Biochemist: The target is RsmD, a 16S rRNA guanine methyltransferase from a Clostridiales bacterium. The site lies mainly along one of its helices, with neighbouring loop and strand residues.

The target sequence is: MRVVSGSARGTKLSSIDSLSTRPTQDRVKESLFNIIFDKIYECSFLDLFAGSGAIGIEALSRGANFATFCDINKESLEFVKSNLIKTKLIDKARVYNLDYKKYLKETKEKFDIIFIDPPYKADISVDALRMIKENELLKRDGFVVIETDEYLRDKSELEKITDIEVFDHRKYGRANLIFIK

The starting minibinder, 72 residues long, is: SIEDEIAFLVVMLAKEGKQKYADRIIELLKEANDPEIYETQLPIAEYFYEEYKNNPRVQELLQQIMDWIRSQ

Co-folded model of the target and the binder:
Amino acid sequence: MRVVSGSARGTKLSSIDSLSTRPTQDRVKESLFNIIFDKIYECSFLDLFAGSGAIGIEALSRGANFATFCDINKESLEFVKSNLIKTKLIDKARVYNLDYKKYLKETKEKFDIIFIDPPYKADISVDALRMIKENELLKRDGFVVIETDEYLRDKSELEKITDIEVFDHRKYGRANLIFIK
Amino acid sequence: SIEDEIAFLVVMLAKEGKQKYADRIIELLKEANDPEIYETQLPIAEYFYEEYKNNPRVQELLQQIMDWIRSQ
């Protein structure tokens, strides 16, 4: 997988995918950053289930002010760190080896954009969204992006939440991007 | 790729602290014989050296890799 645009454009990222994990598709990543193009520059970005860090690193490459990477898997975050050094973006990154619940409960950081793509889809995305709203982790005009291949289930759970607005939805085969504020 | 394999071995070196991982990394660097790979891998090793400052065994193994690269 390669950085698509920005200061690190064309840099090949090492990933746990060579170790049998699931990457974000390049088409989905490109589409996401085309949609949020005018919100990235100097933003604060959270990659809550970082994996190899492809999404958060793309944000930094495109001019995000800083990005926070969270993942429960320490080995995944070692790849994130290697990729941040390789792209020369490590000084703009914060990396936490934590479960998402603990991170969201304890963090004092606020974000312009929060990206949610958990490896297991048992309503984790909607639970994370609830915690983000309850702990007021979005800056003014900030939003959350959920990537899911279980759109109908996530939509059903989202409809139970009264203080959110889904303001965009994009479908790419089985992959879906849901934009929430 | 050789870079992906080196990245994996650095993770295993940090996790397990075994000489075989440092040996294999240096073997791969020799096989690559590529100054651009050395230029990429040195700052990664330096970063992990500082991150594992409380683990003398991991630091020792990373030092071997850095010393080898710096001697090229």
């Amino acid at each position: 997988m390669r950085v698509v645009s920005g200061s690190a454009r064309g840099t090949k990222l090492s990933s746990i995918d060579s170790l049998s994990t699931r990457p974000t598709q390049d088409r989905v990543k490109e589409s996401l950053f085309n949609i949020i193009f005018d919100k990235i520059y100097e933003c604060s970005f959270l990659d809550l289930f970082a994996g190899s860090g492809a999404i958060g690193i793309e944000a930094l490459s495109r001019g995000a002010n800083f990005a926070t990477f969270c993942d429960i898997n320490k080995e995944s975050l070692e790849f994130v760190k290697s990729n941040l050094i390789k792209t020369k973006l490590i000084d703009k990154a914060r990396v936490y080896n934590l479960d998402y619940k603990k991170y969201l409960k304890e963090t004092k950081e606020k974000f312009d954009i929060i990206f949610i793509d958990p490896p297991y889809k048992a309503d984790i995305s909607v639970d994370a969204l609830r915690m983000i709203k309850e702990n007021e982790l979005l800056k003014r005009d900030g939003f959350v992006v959920i990537e899911t291949d279980e759109y109908l289930r996530d939509k059903s759970e989202l409809e139970k939440i009264t203080d959110i607005e889904v303001f965009d939805h994009r479908k790419y085969g089985r992959a879906n991007l849901i934009f929430i504020k | 790729s050789i870079e992906d394999e080196i990245a994996f071995l650095v993770v295993m070196l940090a996790k397990e602290g075994k000489q075989k991982y440092a040996d294999r990394i240096i073997e791969l660097l020799k096989e690559a014989n590529d100054p651009e790979i050395y230029e990429t891998q040195l700052p990664i090793a330096e970063y992990f050296y500082e991150e594992y400052k409380n683990n003398p065994r991991v630091q020792e193994l990373l030092q071997q890799i850095m010393d080898w690269i710096r001697s090229q």

How do they meet?

Structural biologist: Binder helices 1 and 3 face the target's Glu75 to Lys86 stretch, where hydrophobic Phe79 and Ile85 sit among charged side chains. All structures and outcomes here are computed, not measured.

Biochemist: Each design is built on the best so far, which we call the reference. What does Ser1Asp do to the starting binder?

Structural biologist: Predicted affinity is lower. Ser1, at the binder's N terminus, only grazes the target's Lys12. Aspartate could in principle pair with that lysine, but this design has no reliable placement, so the loss is unexplained.

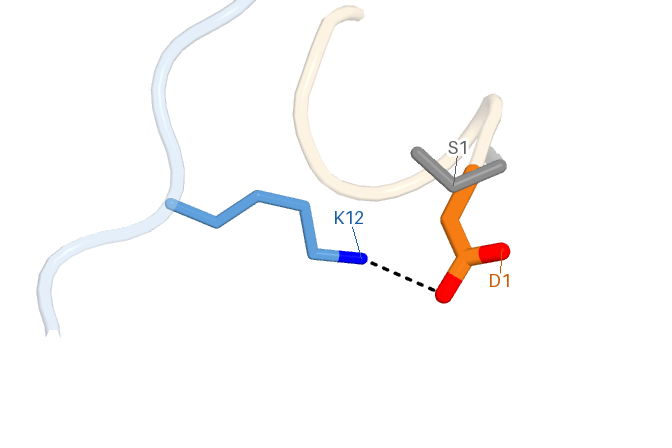
Ser1Asp beside target Lys12, with the old side chain gray, the new one orange and target residues blue. The close-ups each come from a single predicted structure, whose polar contacts are dashed; a bond that most other predictions lack is treated as absent in the text.

Biochemist: What about Asp4Ser/Phe48Ile?

Structural biologist: That design is less likely to bind, by the model. In the reference, Asp4 on helix 1 hydrogen-bonds to target Ser14, while Phe48 on helix 3 rests against target Glu78 and Lys81. Both replacements are shorter and may fall out of reach, but the new arrangement is uncertain and neither swap can be blamed individually.

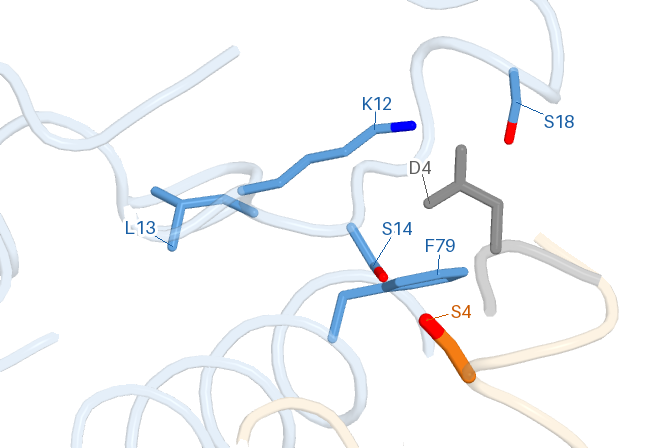
Asp4Ser, laid onto the earlier design's pose, with target Lys12, Leu13, Ser14, Ser18 and Phe79.

Biochemist: And Glu3Ser/Ile44Val?

Structural biologist: The pair lowers predicted affinity. Binder Glu3 forms a salt bridge with target Lys86, and binder Ile44 lies against target Ile85. Serine removes the charge and valine trims the hydrophobic surface. Either could matter, and there is no dependable complex to inspect.

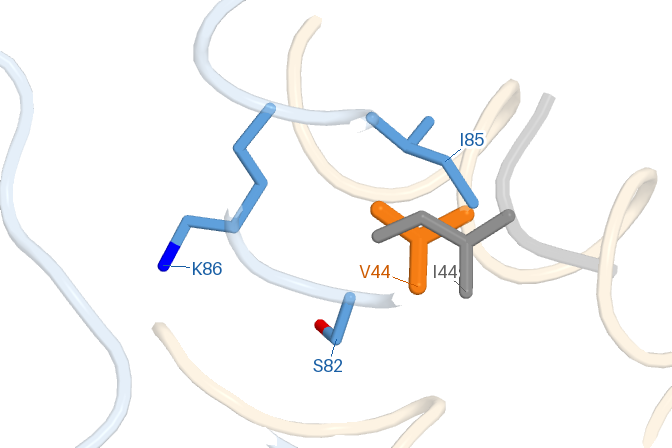
Ile44Val with target Ser82, Ile85 and Lys86.

Biochemist: How does Trp68Phe fare?

Structural biologist: Predicted affinity is about the same. Neither ring makes lasting contact with the target from this position on helix 4, which probably explains the indifference. The starting design remains the reference.

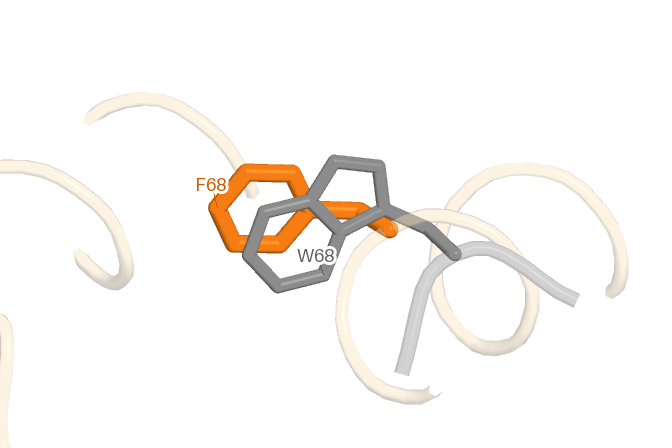
Trp68Phe, with no target residue close enough to be drawn.

Biochemist: What happens with Ser1Asp/Pro43Glu?

Structural biologist: Predicted affinity is higher, and both swaps carry forward into a new reference. Pro43, on helix 3, hardly reaches target Ile85, whereas Glu43 forms a salt bridge with target Lys88. Asp1 now lies against target Lys12 and pairs with its charge, and binder Tyr52 gains a hydrogen bond to target Glu78.

Since Ser1Asp alone is unfavorable, adding Glu43 is what makes the difference, though whether Asp1 helps alongside it is unknown. Besides supplying a charge, the swap may steady the helix, because proline lacks a backbone hydrogen-bond donor.

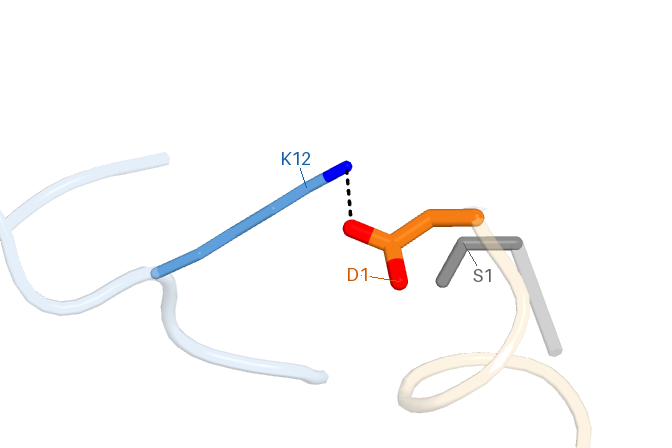
Ser1Asp with target Lys12.

Biochemist: From that reference, what does Tyr47Glu do?

Structural biologist: It makes binding far less likely, by the model. Tyr47 on helix 3 nestles against the target's Lys81, Ile85 and Ile90. The variant cannot be placed reliably, but I infer that a charged carboxylate is a poor substitute for a broad ring over those isoleucines, even with a lysine nearby.

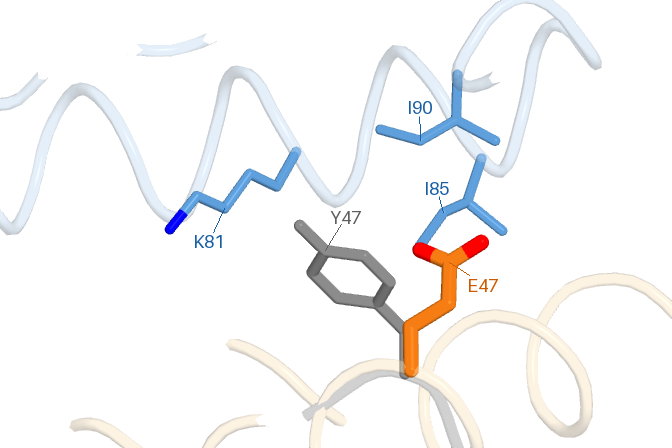
Tyr47Glu, laid onto the earlier design's pose, with target Lys81, Ile85 and Ile90.

Biochemist: And Glu51Met, a turn further along?

Structural biologist: Predicted affinity is much lower. Binder Glu51 lies along target Lys81 and forms a salt bridge with it, while also sitting near the like charge of target Glu78. Methionine removes both the attraction and the repulsion, and leaves the binding geometry unresolved. The salt bridge seems to be worth more than the repulsion costs.

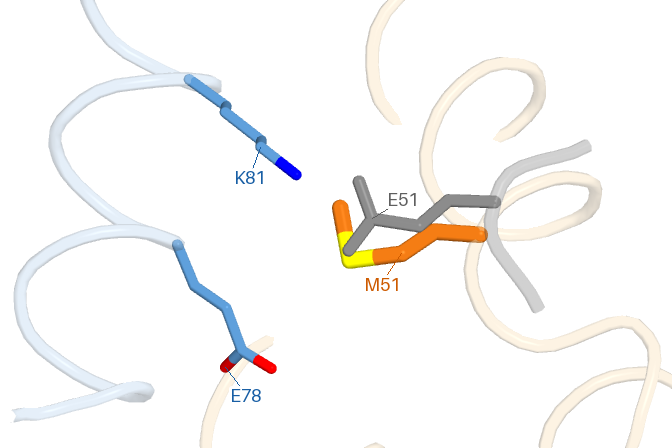
Glu51Met with target Glu78 and Lys81.

Biochemist: What comes of Ala7Met?

Structural biologist: Predicted affinity is essentially unchanged, so the reference keeps alanine. Ala7 on helix 1 sits against target Phe79. Methionine instead reaches target Ser14 and Ser82, and binder Val11 picks up contact with target Glu78. This looks like an even trade of one kind of packing for another.

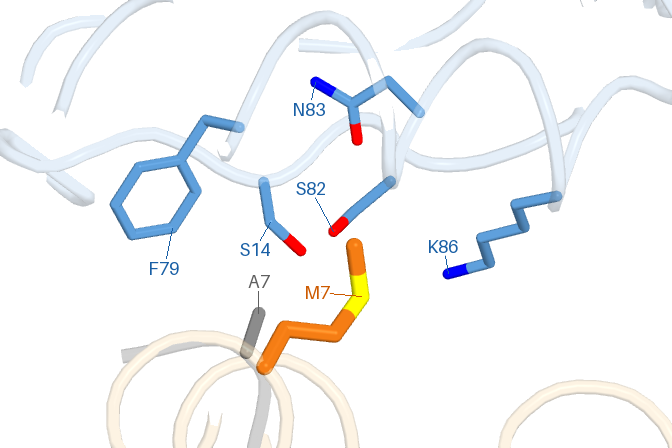
Ala7Met with target Ser14, Phe79, Ser82, Asn83 and Lys86.

Biochemist: And next door, Phe8Val?

Structural biologist: By the model, it is about as likely to bind as the reference, which stays as it is. Binder Phe8 touches target Phe79, and valine does too. A smaller hydrophobic side chain apparently serves, so this contact need not be between two aromatic rings.

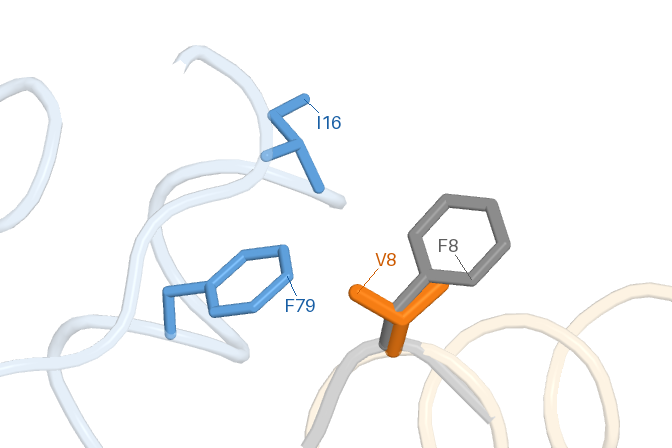
Phe8Val with target Ile16 and Phe79.

Biochemist: What is the effect of Glu3Lys?

Structural biologist: The design has lower predicted affinity. Glu3 on helix 1 pairs with target Lys86, and the swap would put two positive charges face to face. No trustworthy pose confirms that, but it fits Glu3Ser/Ile44Val, which also removes this acid and loses ground.

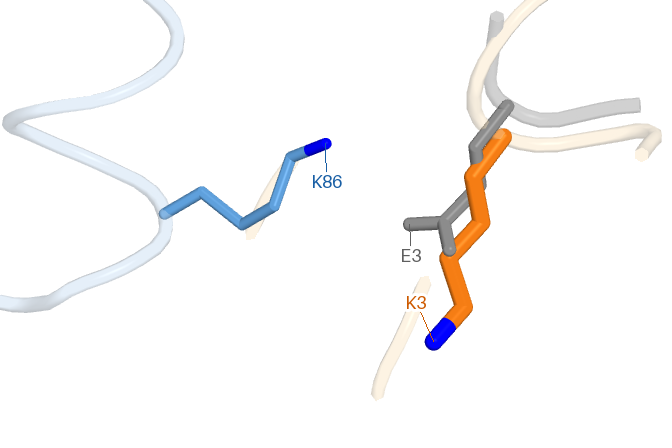
Glu3Lys with target Lys86.

Biochemist: How about Leu9Ser/Glu43Pro?

Structural biologist: Predicted affinity falls sharply. Restoring proline removes the binder's salt bridge to target Lys88, and the earlier designs already favor glutamate there. Leu9 on helix 1 has no consistent target contact, though serine might weaken the binder's own fold. The complex is poorly defined, and the share due to Leu9Ser is unclear.

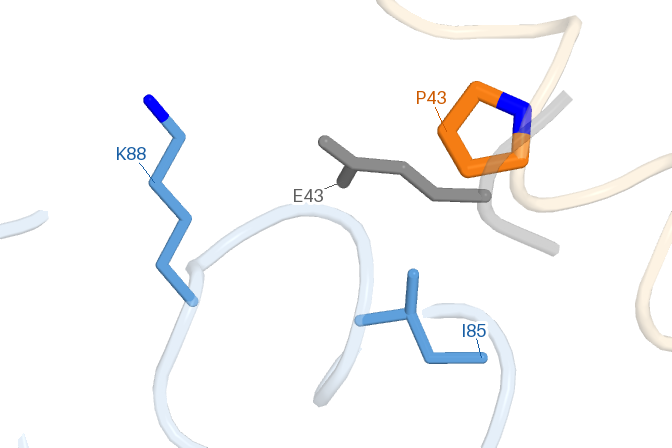
Glu43Pro with target Ile85 and Lys88.

Biochemist: What does Phe48Leu give?

Structural biologist: A design less likely to bind, by the model. The binder's phenylalanine lies across target Glu78 and Lys81, whereas leucine only brushes that glutamate. Charged side chains have hydrocarbon stems that a flat ring can cover, and leucine probably lacks the reach or shape to do so.

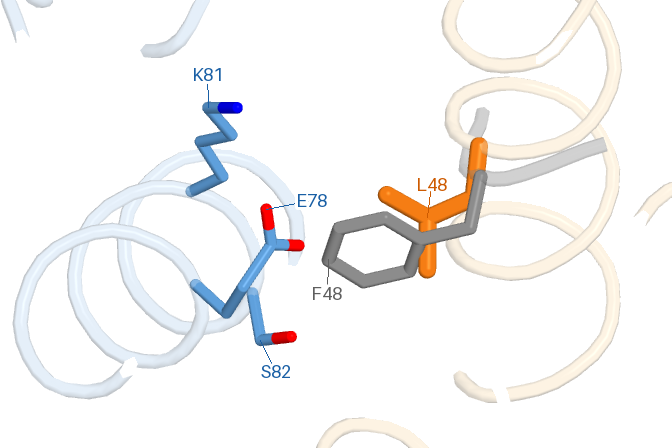
Phe48Leu with target Glu78, Lys81 and Ser82.

Biochemist: And Glu51Lys?

Structural biologist: Predicted affinity is far lower. Lysine might have paired with target Glu78, but it gives up the salt bridge to target Lys81 and would repel that residue, and no clear binding mode emerges. With both methionine and lysine faring badly, the negative charge at binder position 51 seems to be what counts.

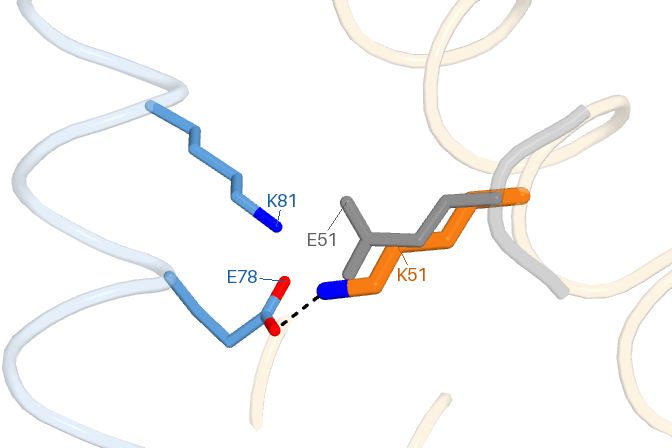
Glu51Lys with target Glu78 and Lys81.

Biochemist: Where does Glu43Asp/Ile44Thr land?

Structural biologist: It is much less likely to bind, by the model. In the reference, Glu43 reaches target Lys88, and Ile44 fits against target Ser82 and Ile85. Aspartate keeps the charge on a shorter arm, while threonine puts a hydroxyl into a largely hydrophobic contact. The resulting pose is uncertain, and the two effects cannot be separated.

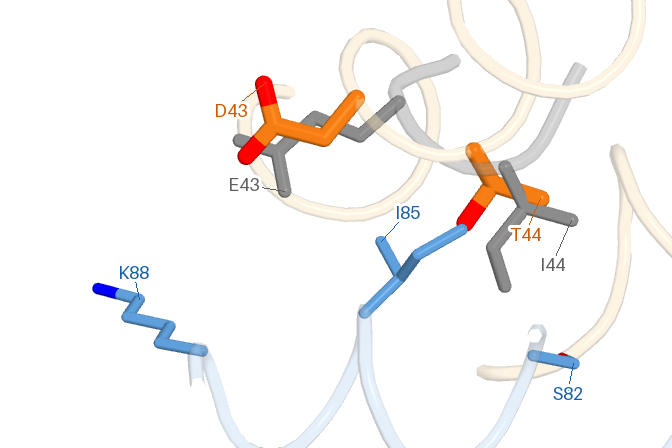
Glu43Asp/Ile44Thr with target Ser82, Ile85 and Lys88.

Biochemist: What about Ala14Leu?

Structural biologist: Predicted affinity is much higher, and this design becomes the reference. Ala14 on helix 1 makes no sustained contact with the target, but leucine extends to target Glu78. It probably covers that side chain's hydrocarbon stem, filling space that alanine leaves open. Binder Asp1 meanwhile loses its packing against target Lys12, which suggests that contact is dispensable.

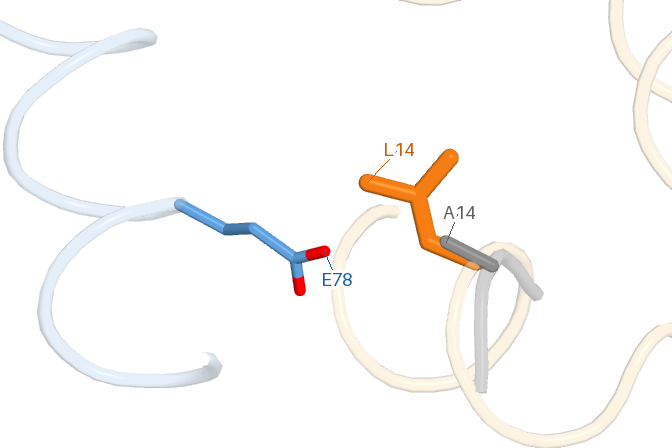
Ala14Leu with target Glu78.

Biochemist: And Lys15Met/Asp23Glu?

Structural biologist: Together they leave predicted affinity far lower. Lys15 on helix 1 rests against target Glu75, its salt-bridge partner in the starting design, while Asp23 on helix 2 has no regular target contact. Losing the positive charge is a plausible cause, but the swaps come together and the variant has no reliable placement.

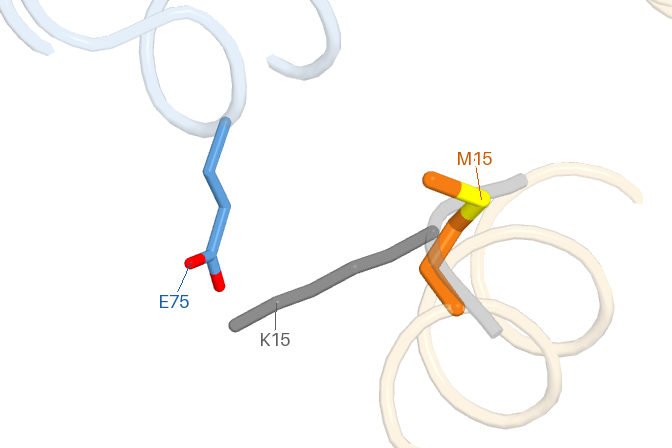
Lys15Met with target Glu75.

Biochemist: Which design is best overall?

Structural biologist: The one carrying Ser1Asp/Ala14Leu/Pro43Glu. Its predicted affinity is much higher than the starting design's, and its interface is modelled with confidence.

Its sequence is: DIEDEIAFLVVMLLKEGKQKYADRIIELLKEANDPEIYETQLEIAEYFYEEYKNNPRVQELLQQIMDWIRSQ

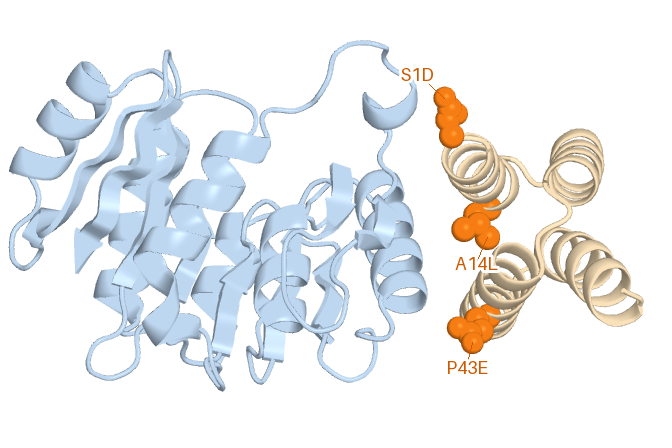
The whole final complex, with the target pale blue, the binder pale orange and the side chains changed by Ser1Asp/Ala14Leu/Pro43Glu as orange spheres.

Biochemist: So what does this target want from a binder?

Structural biologist: The predictions favor two helices presenting hydrophobic side chains, bordered by charges that complement the target's. On binder helix 1, Ala7, Phe8 and Val11 gather around target Phe79, with methionine tolerated at 7 and valine at 8. Leucine at 14, reaching target Glu78, is strongly preferred to alanine. On helix 3, Ile44 and Tyr47 cover target Ile85, and Phe48 spans target Glu78 and Lys81. The rings at binder positions 47 and 48 both outdo the replacements tried.

Around that patch, the predictions favor binder acids facing target lysines: Glu3 with Lys86, Glu43 with Lys88, and Glu51 with Lys81. In the final complex, binder Asp4 also engages target Lys12 and Ser14, binder Lys15 meets target Glu75, and binder Tyr52 hydrogen-bonds to target Glu78, though no design isolates their contributions.

The predictions argue against reversing the binder's charge at 3, neutralizing or reversing it at 51, and placing proline at 43, glutamate at 47 or leucine at 48. Shrinking Ile44 also looks risky, although that evidence comes only from paired swaps.